Student: The target is a glutaredoxin family protein from Mycobacteriales, and the binder is a nanobody, each numbered sequentially along its chain.

Target: MPEITVYGRPGCGQCLATTQHLTRRGVPHAYVDVSADPAGVEVVTSLGYQALPVVVAGDVHWSGYRHTRLQRLAEIHATCPDLAVLEPAAIDYLAGDPDA

Starting design: QVQLVESGGGSVQAGGSLRLSCAASGNTFHIKTMGWFRQGPGKEREGVASIRRSYGTTYYTDSVKGRFTISQDNAKNTIYLQMNSLKPEDTAMYFCAGGPLARPRPLTTSHVLYWGRGTQVTVSS

Backbone model:
């Protein structure tokens, strides 16, 4: 299973932008269509989100298209594919969202 | 309709051992980490140990390191908790938990997606 999951729905432009960004960077990810997978809705709502896309990468998660965070995720994944064991500095780098 | 079913709880004397099991059924795709929490009398539920399903990476709270071992059998969708050198302070209801995050650090109840009903562990002095 890929370490990164994108939760989205049909007709969602930010969902497409998110998956296209990861694909261009060569970052393996799973895509879950929440309209076809009720458990996907449970994940998104349990994390406190009401909007898509939602990206889950290890213990870090966010909603929306976040260009800089996706760039940082690709950098981190290239050097540490097991996102569960990221150093605290890498977690801070990934979660520090200048797009906000 | 994911279900987590614990077994293996019971009563033992201090210094004894118990082995807990938790079997997961249903669509487990969204469960990236499984683990154990416990809740003692009058206390909040606290994380004990967790295991990342893909890489097998484990985490233990400090009070159980060296005494407890979490393991998994992915063919059976089951995790285990081997509890050795049990102390009276380990007395608690032990809950299996599963969630969508890779939780390599302090276990919290936030973002646990599925809970088991719990199994009691009682350690007498």
């Amino acid at each position: 299973m890929p370490e990164i999951t994108v939760y989205g729905r049909p007709g969602c432009g930010q969902c497409l932008a998110t998956t296209q960004h990861l694909t261009r960077r060569g970052v393996p990810h799973a895509y879950v269509d929440v309209s076809a997978d009720p458990a996907g809705v449970e994940v998104v709502t349990s994390l406190g989100y009401q909007a898509l896309p939602v990206v889950v990468a290890g213990d870090v998660h966010w909603s929306g298209y976040r260009h800089t965070r996706l760039q940082r995720l690709a950098e981190i994944h290239a050097t540490c594919p097991d996102l569960a064991v990221l150093e605290p500095a890498a977690i801070d780098y990934l979660a520090g969202d200048p797009d906000a | 309709q994911v279900q987590l079913v614990e077994s293996g709880g019971g009563s033992v004397q201090a210094g004894g051992s118990l082995r807990l099991s938790c079997a997961a059924s249903g669509n487990t795709f969204h469960i990236k980490t499984m683990g154990w929490f416990r809740q003692g009398p009058g206390k909040e539920r606290e994380g004990v140990a967790s295991i990342r399903r893909s890489y097998g990476t484990t985490y233990y709270t400090d009070s159980v390191k060296g005494r407890f071992t979490i393991s998994q059998d992915n063919a059976k969708n089951t995790i285990y908790l081997q509890m050795n050198s049990l102390k009276p302070e380990d007395t608690a209801m032990y809950f299996c938990a599963g969630g969508p995050l890779a939780r390599p650090r302090p276990l919290t109840t936030s973002h646990v997606l599925y809970w088991g009903r719990g199994t009691q562990v009682t350690v007498s002095s």

How does the nanobody sit?

Tutor: Every structure and binding effect we discuss is a computational prediction, not a measurement. In CDR1, F29 rests against target M1 and V32, while H30 hydrogen-bonds to target Y7 and D37. In CDR2, R52 forms a salt bridge with target E3. CDR3 covers the target helix bearing E42, V43 and L47, and reaches the loop at G58.

Student: The first trial makes the swaps A102S and R105P. What happens?

Tutor: A102 shares a backbone hydrogen bond with target G58 and touches A84; R105 grazes target P88 and I91. Predicted binding is reduced. S102 still touches G58, but the bond is gone, and P105 has no lasting contact. Either swap may shift the loop's backbone.

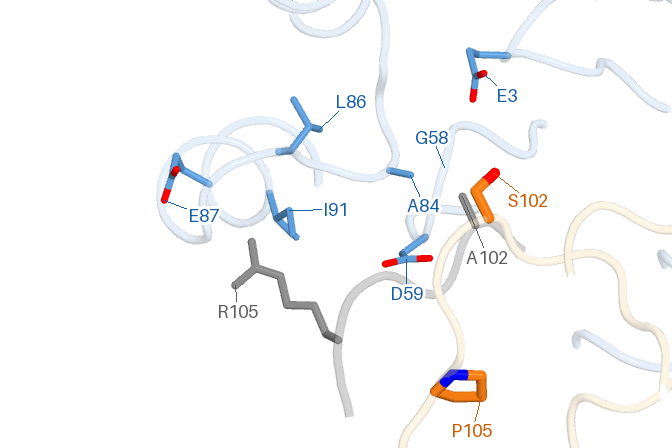
A102S and R105P near target G58, D59 and A84, with old side chains gray, new ones orange and target residues blue. These views use one predicted model apiece and draw its polar contacts as dashes; only those that persist from model to model count as bonds in the text.

Student: What about F29L with L101I?

Tutor: F29 lies against target M1 and V32, and L101 against target L47 and H61. The modelled interaction gets weaker. The nanobody cannot be placed reliably, so contacts offer no explanation.

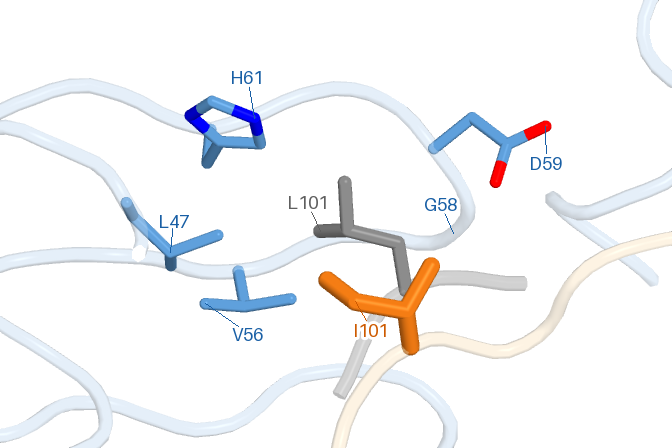
L101I beside target L47, V56 and H61.

Student: And L101F with P104Y?

Tutor: L101 touches target L47 and H61, and P104 meets target D59 and A84. The pair is predicted to be very harmful. The pose is uncertain, though two added aromatic rings could crowd the loop.

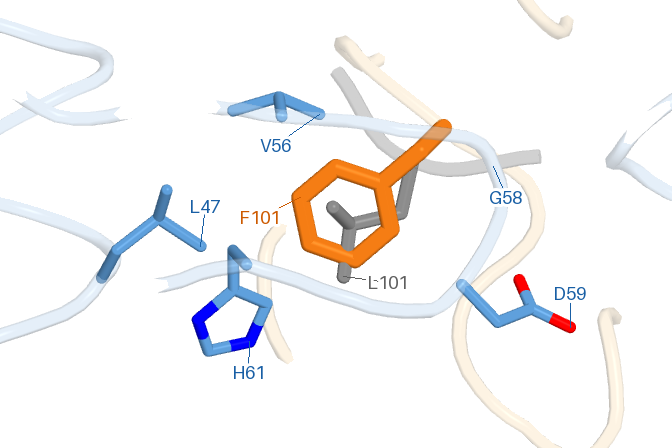
L101F among target L47, D59 and H61.

Student: Suppose L101F comes with N27Y instead?

Tutor: N27 only brushes target D37, and L101 has the same partners as before. Predicted binding is reduced, and without a dependable pose the cause stays open.

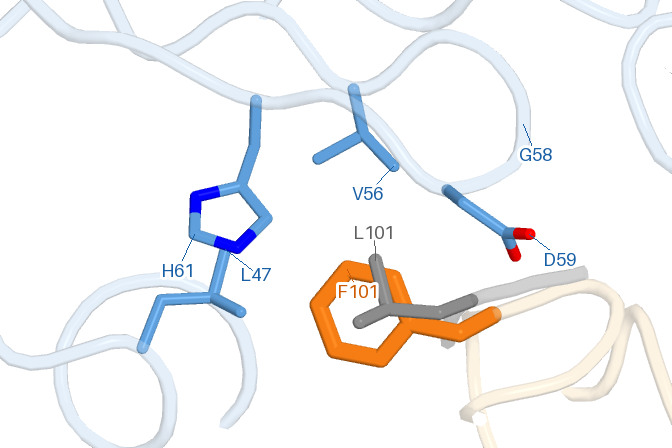
L101F with target L47, V56 and G58.

Student: What do R105Y and L113T do?

Tutor: R105 skims target P88 and I91, while L113 lies on target E42 and V43. Predicted binding is improved, and this becomes the working design. T113 keeps both helix contacts and hydrogen-bonds to target S46; Y105 just grazes target D59. Elsewhere, binder N27 gains a bond to target D37, while binder T57 loses one to target D82. A small hydroxyl side chain plausibly suits this partly polar helix, though the trial does not separate the swaps.

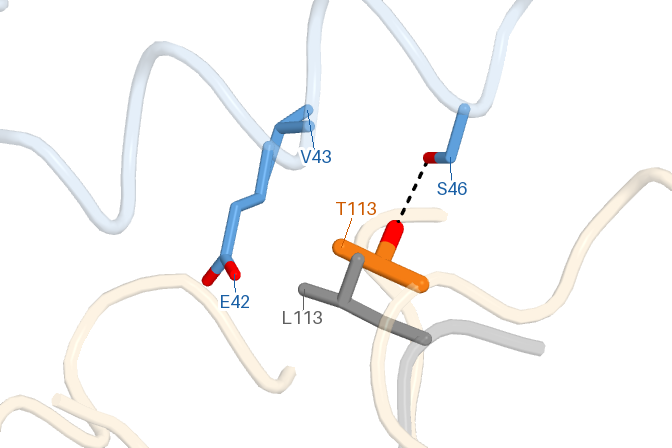
L113T against target E42, V43 and S46.

Student: How do K32P and R52W fare?

Tutor: K32 touches target M1, and R52 now forms salt bridges with target E3 and D82. The modelled interaction gets much weaker. No trustworthy pose emerges. Removing positive charges near acidic residues may be costly, and proline could also distort CDR1.

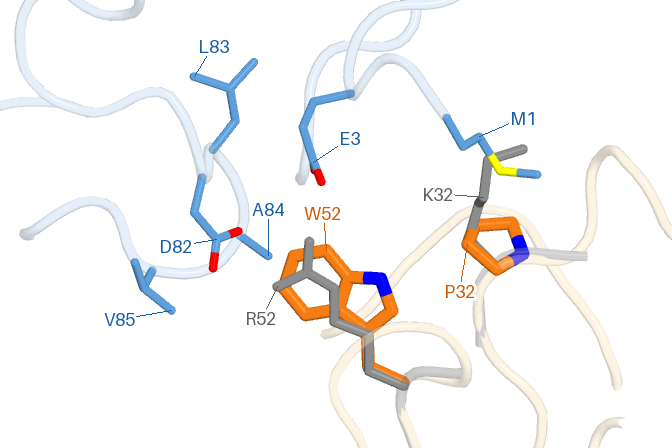
R52W and K32P, laid onto the earlier design's pose, near target M1, E3 and D82.

Student: What about L101F with V112T?

Tutor: Here L101 touches target H61, and V112 brushes target S46. The combination is predicted to be deleterious. F101 reaches target L47, V56, D59 and H61, and T112 stays marginal, but binder A102 loses its backbone bond to target G58. The ring may win its contacts by displacing the loop.

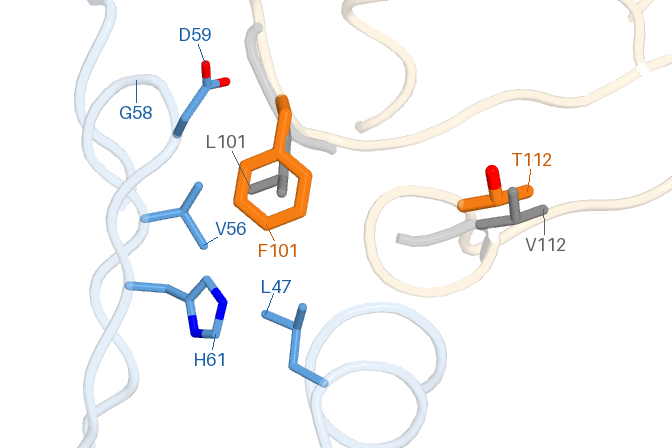
L101F and V112T, with target L47, G58 and H61.

Student: And P100V with A102L?

Tutor: P100 sits against target V43 and L47, and A102 holds the bond to target G58. Predicted binding is greatly reduced. V100 keeps proline's partners. L102 touches target E3, G58, L83 and A84, but its backbone now bonds to target D59 instead. A shifted loop, or the loss of proline's rigidity, may outweigh the extra contact.

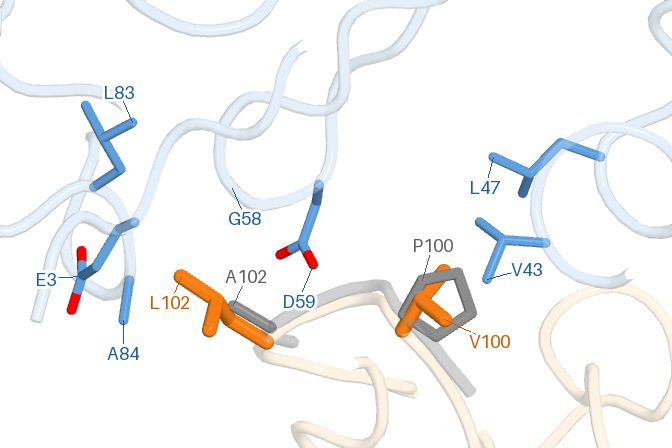
A102L and P100V near target V43, G58 and D59.

Student: What comes of G99T and Y114F?

Tutor: G99 has no consistent partner; Y114 hydrogen-bonds to the backbone of target A39 and touches E42. The swaps are predicted to be beneficial, and both enter the working design. F114 lies against target A39, E42 and V43, while T99 still has no partner. Without its hydroxyl, the ring may settle better on the helix, although T99 could contribute by shaping the loop.

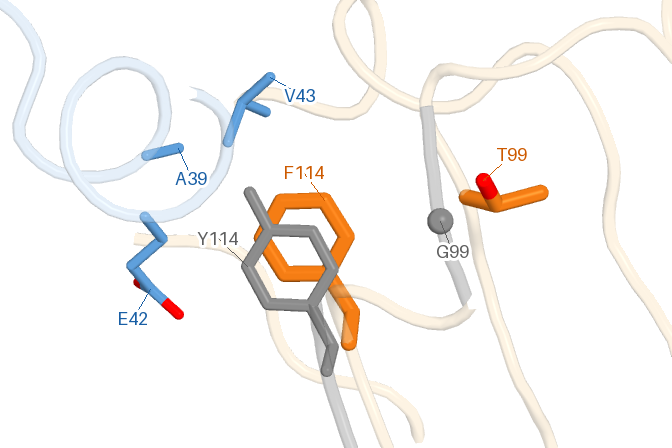
Y114F and G99T with target A39, E42 and V43.

Student: How about K32L with L101H?

Tutor: K32 meets target M1, and L101 now loosely borders a target patch including L47, V56 and H61. The modelled interaction gets far weaker. Placement is unreliable, so the lost charge and the more polar side chain at 101 are only possible causes.

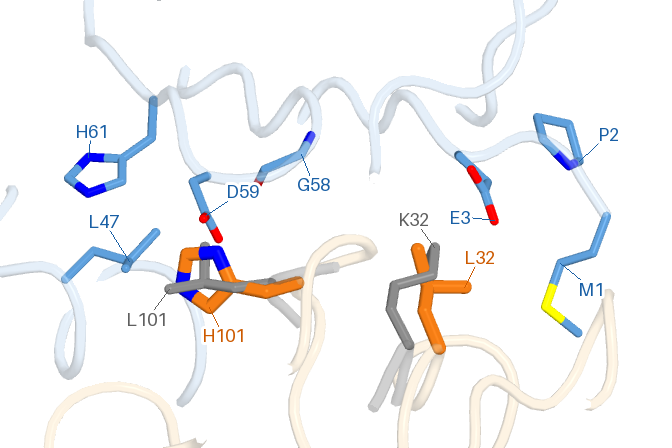
L101H and K32L near target M1, E3, L47 and H61.

Student: And K32L paired with P104A?

Tutor: K32 touches target M1, and P104 touches target A84. This is predicted to be strongly deleterious. L32 makes no lasting contact, A104 only skims target A84 and V85, and binder H30 loses its bond to target Y7. Leucine may lack the reach needed at 32, and alanine may loosen CDR3.

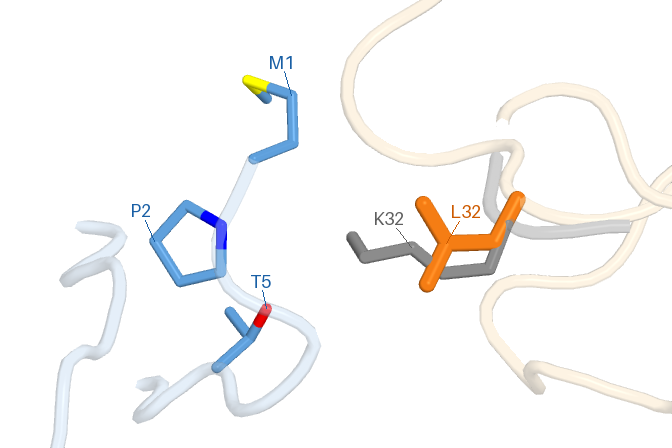
K32L beside target M1, P2 and T5.

Student: What happens with L101N and R103E?

Tutor: L101 lightly touches the target's L47 patch, and R103 forms a salt bridge with target D59. Predicted binding is sharply reduced. The pose is unresolved, but glutamate facing aspartate could turn attraction into repulsion, and asparagine is a poor match for nonpolar neighbours.

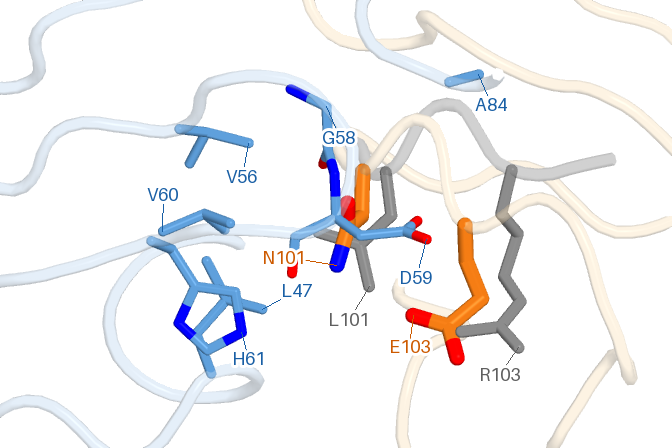
L101N and R103E around target L47, D59 and H61.

Student: What of S54G with P104N?

Tutor: S54 grazes target M1 and E3, and P104 rests on target A84. Predicted binding is essentially unchanged, and the working design stays as it is. G54 has no regular partner, and N104 brushes target A84 and V85. These contacts seem dispensable, which hints that K32L was the costlier swap when paired with P104A.

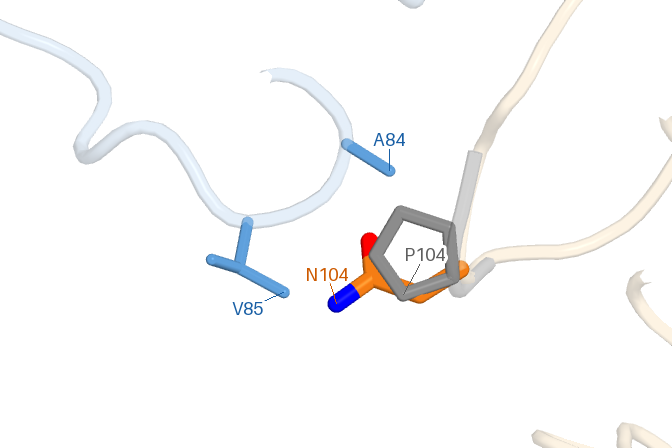
P104N next to target A84 and V85.

Student: And N27H with F29V?

Tutor: N27 hydrogen-bonds to target D37, while F29 here covers target T5, A30 and V32. The modelled interaction gets weaker. H27 preserves the bond, but V29 loses steady contact, suggesting that valine is too short to replace the ring.

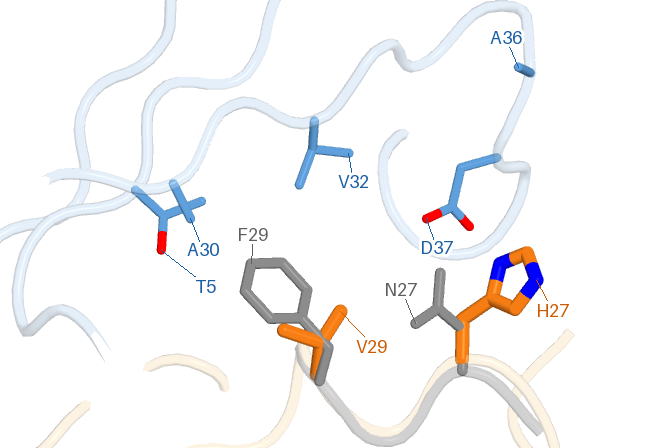
F29V and N27H with target T5, V32 and D37.

Student: What do K32R and P106E do?

Tutor: K32 touches target M1, and P106 has no stable contact. The modelled interaction gets stronger, so the working design takes both. R32 lies against target M1 and E3 and hydrogen-bonds to target T5 and the P2 backbone, although binder R52 gives up its bridge to E3. E106 has no stable contact either, so arginine's broad, hydrogen-donating tip is the likelier cause, though it is not tested alone.

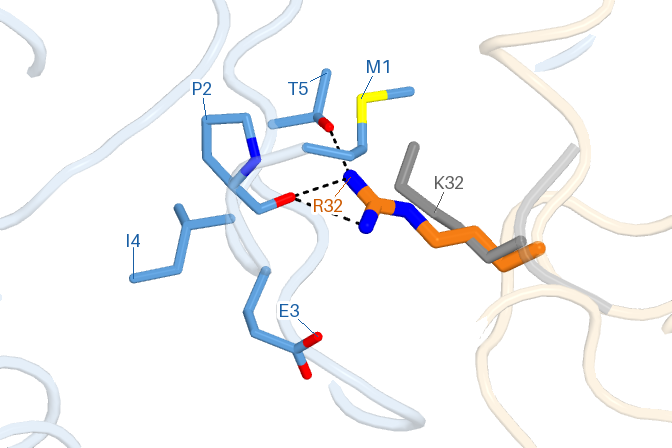
K32R among target M1, P2, E3 and T5.

Student: How does F29L with R32I turn out?

Tutor: F29 meets target M1 and V32, and R32 holds the network just described. The pair is predicted to be highly harmful. L29 merely grazes target M1 and I32 disengages, although binder R52 recovers its bridge to target E3. Isoleucine's side chain cannot supply arginine's hydrogen bonds, and leucine probably covers less surface than the ring.

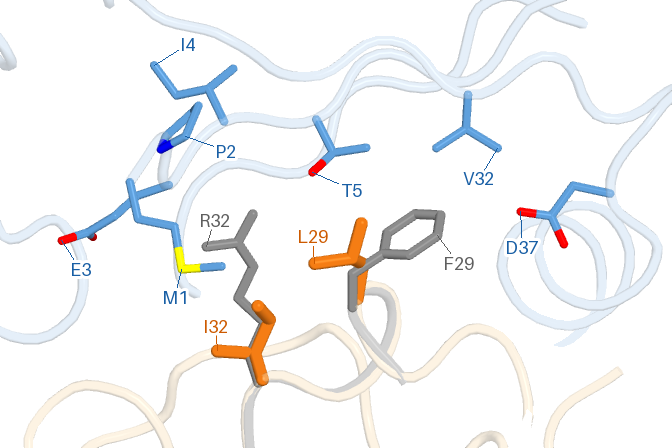
R32I and F29L near target M1, T5 and V32.

Student: And F29V with P100T?

Tutor: F29 rests on target M1 and V32, and P100 on target V43. Predicted binding is greatly reduced. T100 bonds to target Y7 and touches V43 and V56, but V29 hardly reaches target M1. The new bond apparently cannot offset losing the aromatic ring, proline's stiffness, or both.

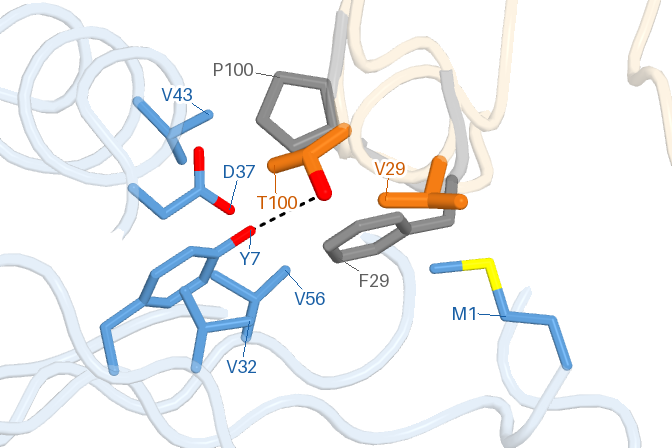
P100T and F29V with target M1, Y7, V32 and V43.

Student: Which design comes out best overall?

Tutor: The one carrying K32R, G99T, R105Y, P106E, L113T and Y114F. Its predicted binding is much improved over the start, and its interface is modelled with confidence.

Final design: QVQLVESGGGSVQAGGSLRLSCAASGNTFHIRTMGWFRQGPGKEREGVASIRRSYGTTYYTDSVKGRFTISQDNAKNTIYLQMNSLKPEDTAMYFCAGTPLARPYELTTSHVTFWGRGTQVTVSS

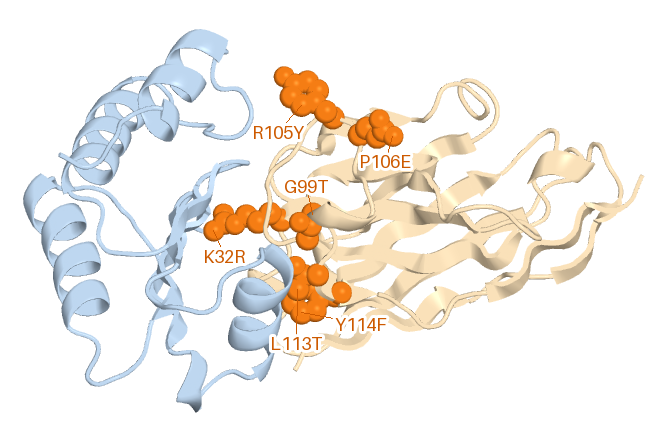
The final complex, with the target pale blue, the binder pale orange and side chains that differ from the start as orange spheres.

Student: So what does this target want from a binder?

Tutor: Since the swaps come in pairs, individual roles are inferred. In CDR1, the predictions favor an aromatic F29 against target M1 and V32, and arginine at 32 bonding to the target's N-terminal stretch, with N27 and H30 bonding to target D37. They favor positive charges at binder 52 and 103, facing target D82 and D59. Along the target helix, they favor P100, a small hydroxyl at 113 for target S46, and phenylalanine at 114. Leucine at 101 and a compact alanine at 102 go with an intact backbone bond to target G58.

The predictions disfavor shrinking 29, putting nonpolar residues at 32, removing those positive charges, and adding bulk at 101 or 102, even when that bulk brings more contact.